# A minibinder against a Bacteroidales Fic-like C-terminal domain protein

The target is a filamentation induced by cAMP (Fic)-like C-terminal domain-containing protein from Bacteroidales.

Target sequence: MIFLMSEDYMTMNEIMSNMGFKHCTSFRENYFLPALENGAIKPLYPEQPNHPKQKYRLTESAIAWKKNNSAHSKE

Starting binder: MSLRQFRRFKRDAEEAYEIVRKSKSRRLRREARRLLRQLRKLSPEPSAEEKQMAFFILLFMFSLRAEARRN

Backbone model:
Amino acid sequence: MIFLMSEDYMTMNEIMSNMGFKHCTSFRENYFLPALENGAIKPLYPEQPNHPKQKYRLTESAIAWKKNNSAHSKE
Amino acid sequence: MSLRQFRRFKRDAEEAYEIVRKSKSRRLRREARRLLRQLRKLSPEPSAEEKQMAFFILLFMFSLRAEARRN
């Protein structure tokens, strides 16, 4: 079962809260923006980065990596 | 991602693990141990793929930590 950042779309603030962070600026700069850059999450509206209803979800790459490390990890 | 960021992410993931390993949930401890094992296999001079893996491990470890703190 995938319990991290479900495969549903979430706002940045929802992700931040789900991961236990309280300070938006440091979360955004230290973890959220790198998550976009490293392909861990993807936007719902990729052609409108500043879309007022923008949301994010795990990429297929991140989901596949997690599945491999949960189900069939060879230690 | 820079080598400095990689090292910071590894440290952050290890610190998060220390919280999760004390959880009463056997499932959370098992999943965190699995992530830590993968983190420790990464080269200290990582490839681009290994840098991305460190970041995935960090994000998933953070989620486990958050769940552990809620329980």

All structures and effects described here are computed, and none has been confirmed at the bench.

## Around the target's Tyr31

The first design is Phe9Tyr/Gln52Arg. On the binder's first helix, Phe9 rests against the target's Tyr31 and Pro34; on its third, Gln52 hydrogen-bonds to the backbone of target Asn38. Relative to the start, the pair is predicted to favor complex formation, and it becomes the working design. Tyr9 stays against Tyr31 and adds a hydrogen bond to the backbone of target Asn30, while Arg52 only grazes Asn38. The new hydroxyl may explain the gain, though neither mutation is tested alone.

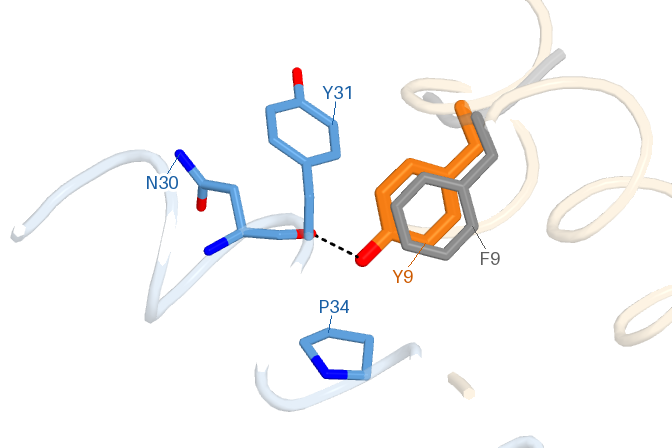
Phe9Tyr beside target Asn30, Tyr31 and Pro34, with the old side chain gray, the new one orange and the target's residues blue. Here and below, any dashes link polar atoms that lie close in one sampled model; some don't hold up in repeat predictions, and the text doesn't count them.

Next comes Arg30Met/Phe62Ile. Binder Arg30 has no stable contact, and Phe62 lies against the target's Met19, Phe21 and Tyr31. The predicted effect is to leave binding about as it is, so the working design stands. Met30 finds no partner, Ile62 reaches the same three residues, and binder Tyr9 loses its contacts. Position 62 apparently does not need a ring.

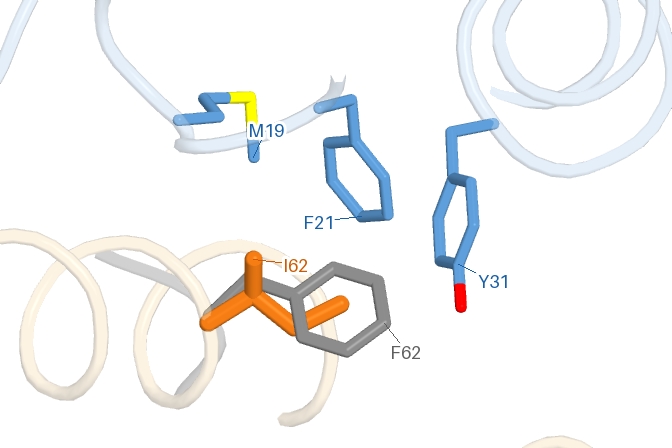
Phe62Ile with target Met19, Phe21 and Tyr31.

Arg52Thr/Phe55Tyr changes the arginine grazing target Asn38 and a ring lying across target Tyr31, Pro34, Ala35 and Asn38. With these mutations, modelled binding appears greatly diminished. Thr52 still grazes Asn38, and Tyr55 keeps most of the packing while hydrogen-bonding to the Tyr31 backbone. The contacts hardly explain the loss, although burying a hydroxyl may cost more than its bond repays.

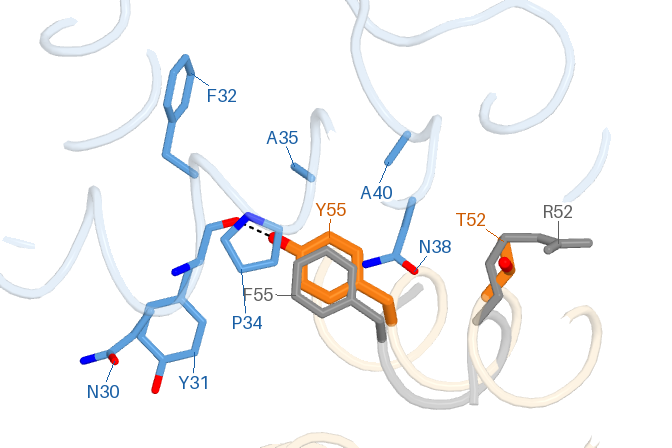
Phe55Tyr and Arg52Thr near target Tyr31, Pro34, Ala35, Asn38 and Ala40.

Phe55Lys/Phe60Met replaces the same ring along with Phe60, which touches the target's Phe3, Trp65 and Lys66. The interface is expected to become far weaker. The model cannot place this binder reliably, so there are no new contacts to read. Putting a charge on a largely nonpolar patch while removing two rings is a plausible cause.

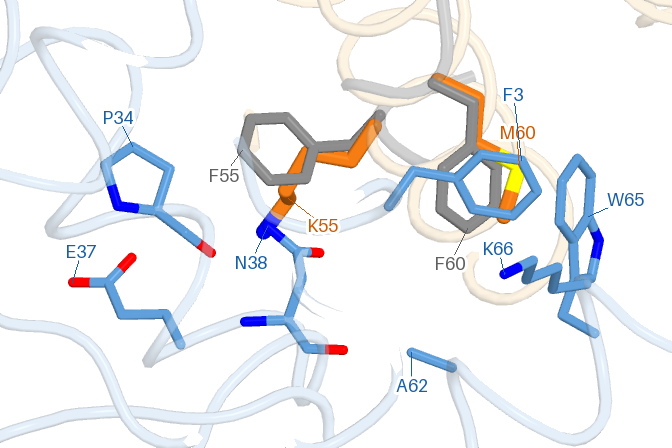
Phe55Lys and Phe60Met, laid onto the earlier design's pose, near target Phe3, Pro34, Asn38, Trp65 and Lys66.

## The binder's first and second helices

In Gln5Arg/Arg34Ser, the outgoing Gln5 has no regular partner, and Arg34, on the second helix, leans on target Ser73. Against the working design, this pair seems in the model to favor the complex, and both mutations are kept. Arg5 hydrogen-bonds to the backbone of target Glu29, while Ser34 bonds to target Asn69 and still touches Ser73. Arginine's reach and serine's compact hydroxyl may each suit these polar edges.

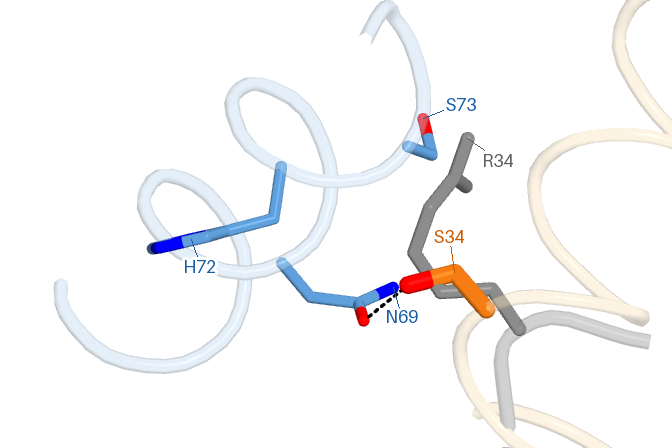
Arg34Ser with target Asn69, His72 and Ser73.

Asp12Trp/Gln38Val replaces two hydrogen-bonding binder residues: Asp12 pairs with target Tyr31, and Gln38 with target Asn69. Their predicted effect is to weaken binding sharply. Trp12 settles against target Asn30 and Tyr31, Val38 only brushes Asn69, and binder Arg5 loses its bond. Nonpolar contact seems a poor substitute for these polar pairings.

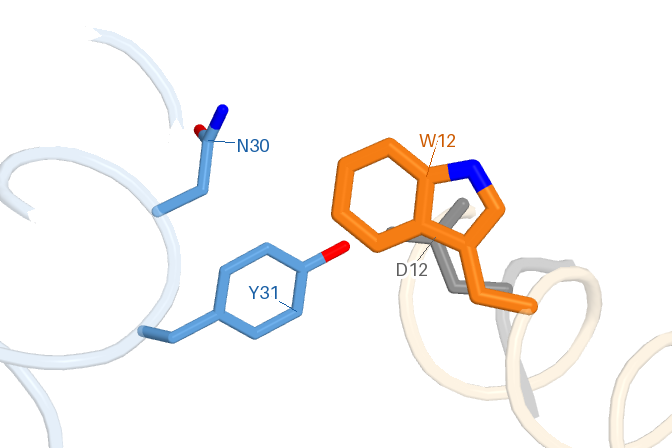
Asp12Trp beside target Asn30 and Tyr31.

## Along the binder's third helix

Arg65Asn/Ala66Ser alters the helix's far end, where binder Arg65 skims target Met19 and Phe21, and Ala66 sits against Met19. Binding appears much diminished in the prediction. Asn65 makes no lasting contact, and Ser66 bonds to the backbone of target Asn18, while binder Arg70 loses its own bond there. The design probably gives up nonpolar packing for no net polar gain, and both new residues are also poorer helix formers.

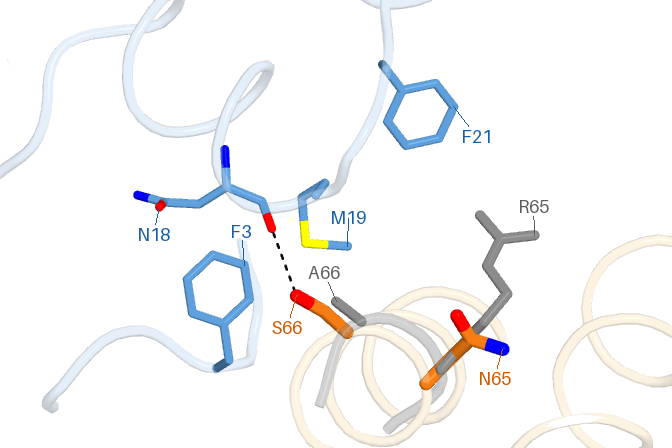
Ala66Ser and Arg65Asn near target Phe3, Asn18, Met19 and Phe21.

With Phe56Ile/Leu58Met, the residues replaced are Phe56, spanning the target's Asn38, Ala40, Ala62 and Trp65, and Leu58, against target Tyr31. The computed interface becomes far weaker. Met58 preserves its contact, but Ile56 reaches only Trp65. A short, branched side chain likely cannot cover what the ring does.

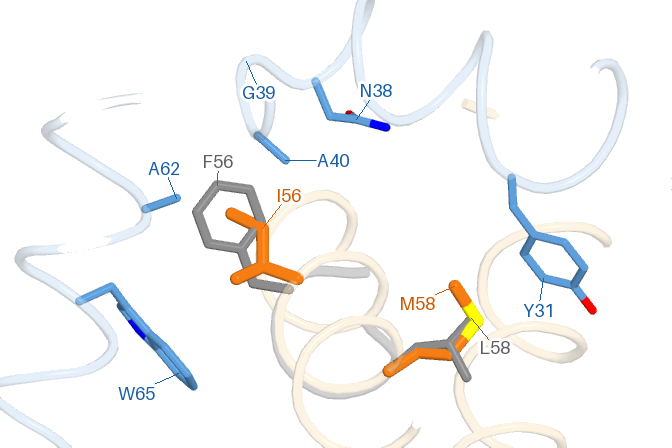
Phe56Ile and Leu58Met with target Tyr31, Asn38, Ala40, Ala62 and Trp65.

Asp12Phe/Phe55Ile revisits the aspartate bonded to target Tyr31 and the ring covering target Tyr31, Pro34, Ala35 and Asn38. The pair is predicted to disfavor complex formation. Phe12 touches Tyr31 without the hydrogen bond, and Ile55 retains only Pro34 and Asn38. Either loss could be responsible.

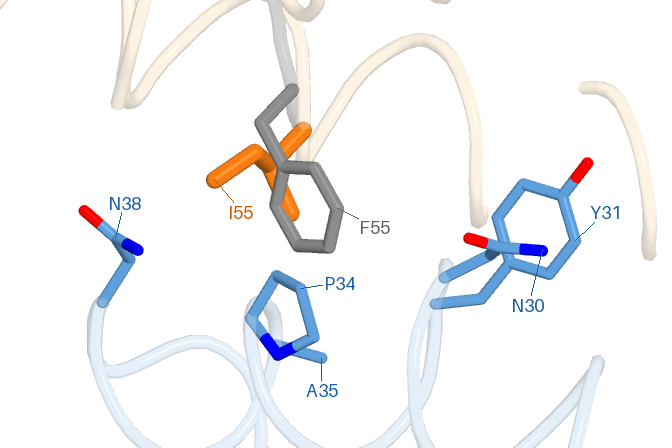
Phe55Ile near target Tyr31, Pro34, Ala35 and Asn38.

Leu59Phe/Phe62Ala changes neighbors one turn apart. Leu59 is only loosely in touch with target Leu4, Met19, Ala35 and Ala40, while Phe62 rests on target Met19, Phe21 and Tyr31. The expected effect is to strengthen binding, and this becomes the working design. Phe59 packs against Met19, Ala35, Ala40 and Ile41 of the target, while the new alanine makes only slight contact. The ring probably fills a hollow that leucine leaves open, perhaps with room provided by the alanine. Elsewhere, binder Arg5 trades its backbone bond for a salt bridge to target Glu37, binder Arg8 bonds to target Asn30, and Tyr9 loses its close contacts.

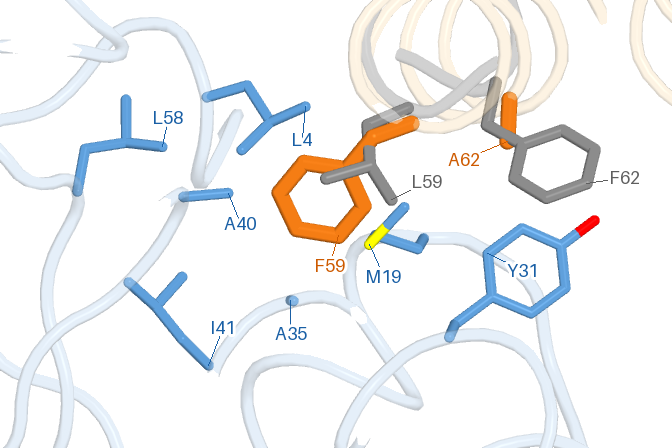
Leu59Phe and Phe62Ala among target Met19, Tyr31, Ala35, Ala40 and Ile41.

## The target's Asn30 to Asn38 stretch

Arg5Val/Tyr9Ile replaces the arginine paired with target Glu37 and a tyrosine now just brushing target Asn30 and Pro34. In its presence, predicted binding is greatly reduced. Val5 scarcely reaches Asn30, and although Ile9 contacts target Tyr31, binder Phe55 no longer does. Valine cannot form the salt bridge, which may account for part of the drop.

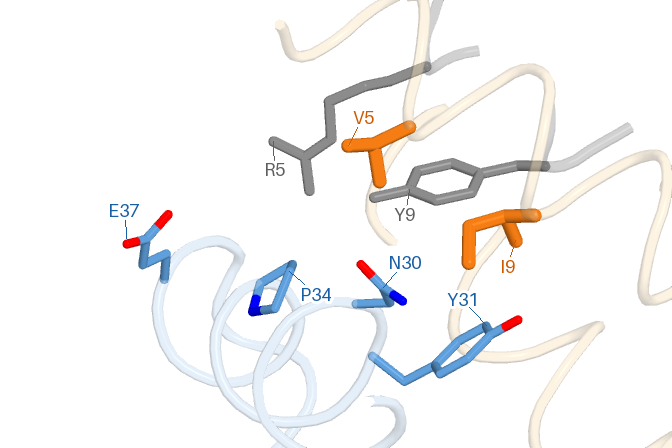
Arg5Val and Tyr9Ile with target Asn30, Tyr31, Pro34 and Glu37.

Phe55Met/Glu67Asp changes the ring over target Tyr31, Pro34, Ala35 and Asn38, plus a glutamate with no consistent partner. The interface is expected to become much weaker. Met55 holds only Ala35 and Asn38, Asp67 touches target Met1, and the Glu37 salt bridge disappears. A flexible chain seems unable to stand in for the broad, flat ring.

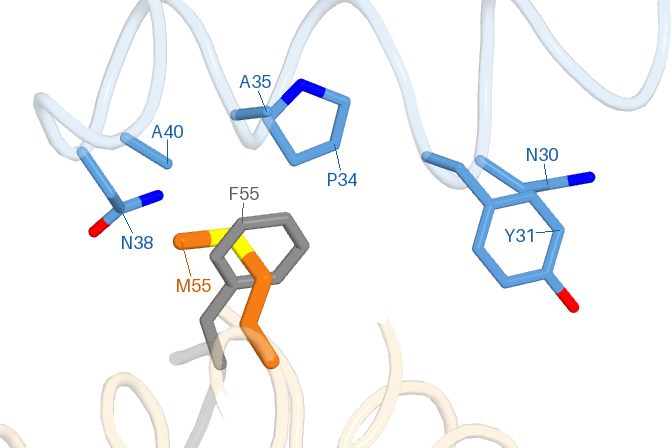
Phe55Met near target Tyr31, Pro34, Ala35 and Asn38.

## From the target's Met19 to Trp65

In Phe59Tyr/Ala62Leu, the outgoing Phe59 contacts target Met19, Ala35, Ala40 and Ile41, and binder Ala62 lightly meets target Met19 and Tyr31. The model suggests that the pair strongly disfavors the complex. Tyr59 keeps Met19 and meets target Phe3 but leaves the other three, while Leu62 lies against Met19 and target Phe21. Position 62 accommodates larger residues alongside Leu59, so the likely trouble is the hydroxyl or crowding between two bulky neighbors.

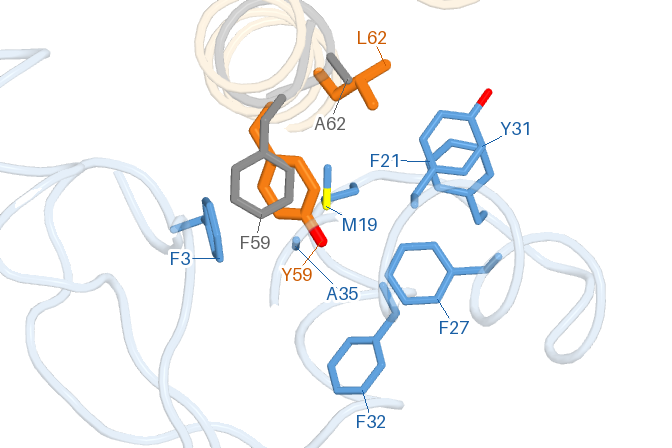
Phe59Tyr and Ala62Leu with target Phe3, Met19, Phe21, Tyr31 and Ala35.

Phe56Met/Ala62Pro changes that same binder alanine and the ring touching the target's Asn38, Gly39, Ala40, Ala62 and Trp65. Its computed effect is to weaken binding greatly. Met56 loses Asn38 and Gly39, while Pro62 contacts target Met19, Phe21 and Tyr31. Reduced coverage at 56 may matter, and proline could also strain the helix because it lacks a backbone NH.

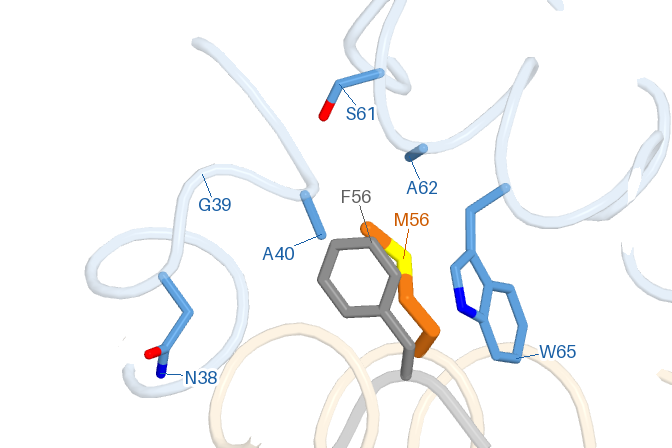
Phe56Met near target Asn38, Gly39, Ala40, Ala62 and Trp65.

Phe55Ile/Phe60Tyr alters the ring on the target's Tyr31 patch and the one against the target's Ala62, Trp65 and Lys66. Modelled binding appears far lower. Ile55 keeps just Ala35 and Asn38 of the target, and Tyr60 touches target Leu4 and Lys66 but leaves Trp65. Thinner packing at both sites is the probable cause.

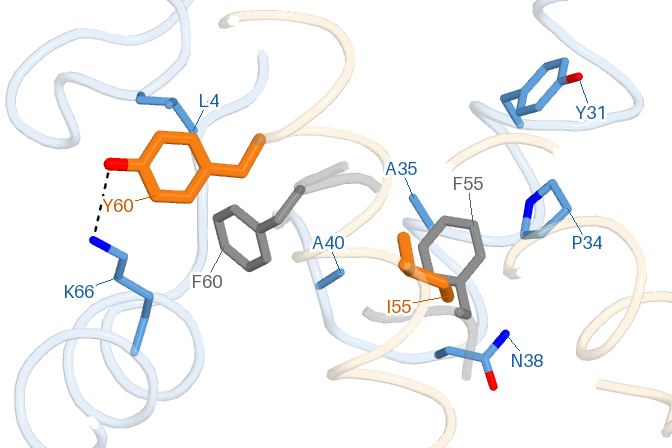
Phe55Ile and Phe60Tyr with target Leu4, Tyr31, Pro34, Ala35, Asn38 and Lys66.

Phe55Val/Phe60Asp replaces those same rings, on target Tyr31 and Trp65 respectively. The interface is predicted to become far weaker. The binder shifts position, leaving Val55 on target Ala35 alone and Asp60 against target Met1. A small side chain and a charged one presumably cannot anchor the helix on these nonpolar surfaces.

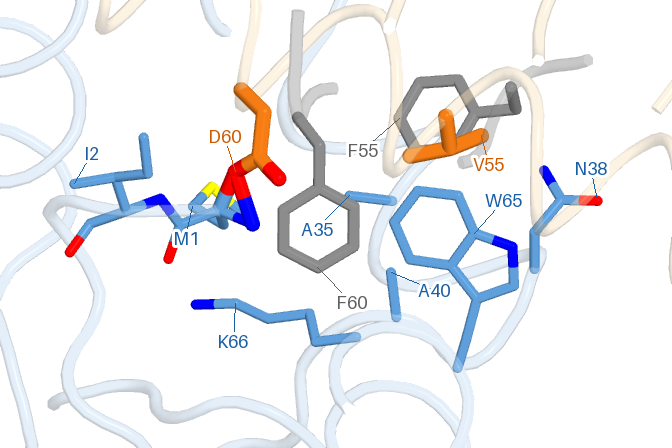
Phe55Val and Phe60Asp near target Met1, Ala35, Asn38, Trp65 and Lys66.

## What the target wants

The best design carries Gln5Arg/Phe9Tyr/Arg34Ser/Gln52Arg/Leu59Phe/Phe62Ala. It is predicted to bind far better than the start, and its interface is modelled with confidence.

Final binder: MSLRRFRRYKRDAEEAYEIVRKSKSRRLRREARSLLRQLRKLSPEPSAEEKRMAFFILFFMASLRAEARRN

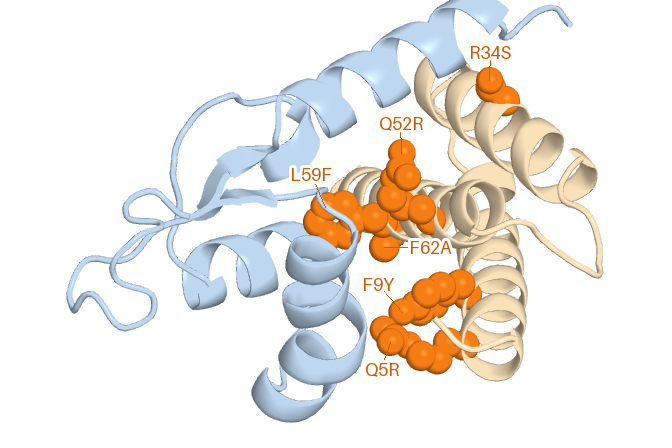
The final complex, with the target pale blue, the binder pale orange and side chains that differ from the start as orange spheres.

The predictions favor four phenylalanines on the binder's third helix. Phe55 covers target Tyr31, Pro34, Ala35 and Asn38; Phe56 bridges target Asn38 to Trp65; Phe59 sits among target Met19, Ala35, Ala40 and Ile41; and Phe60 meets target Trp65 and Lys66. Alanines suit binder positions 62, beside Phe59, and 66, against target Met19.

Around this core, the models favor polar side chains: binder Arg5 for target Glu37, Arg8 for target Asn30, Ser34 for target Asn69 and Arg70 for the target's Asn18 backbone.

Because mutations come in pairs, individual contributions remain inferences. Still, every design that replaces one of the four rings fares worse, whether with an aliphatic residue, a charged one or even tyrosine. The predictions also argue against aromatics at binder position 12, proline within the third helix, and trading polar edge contacts for hydrophobic ones.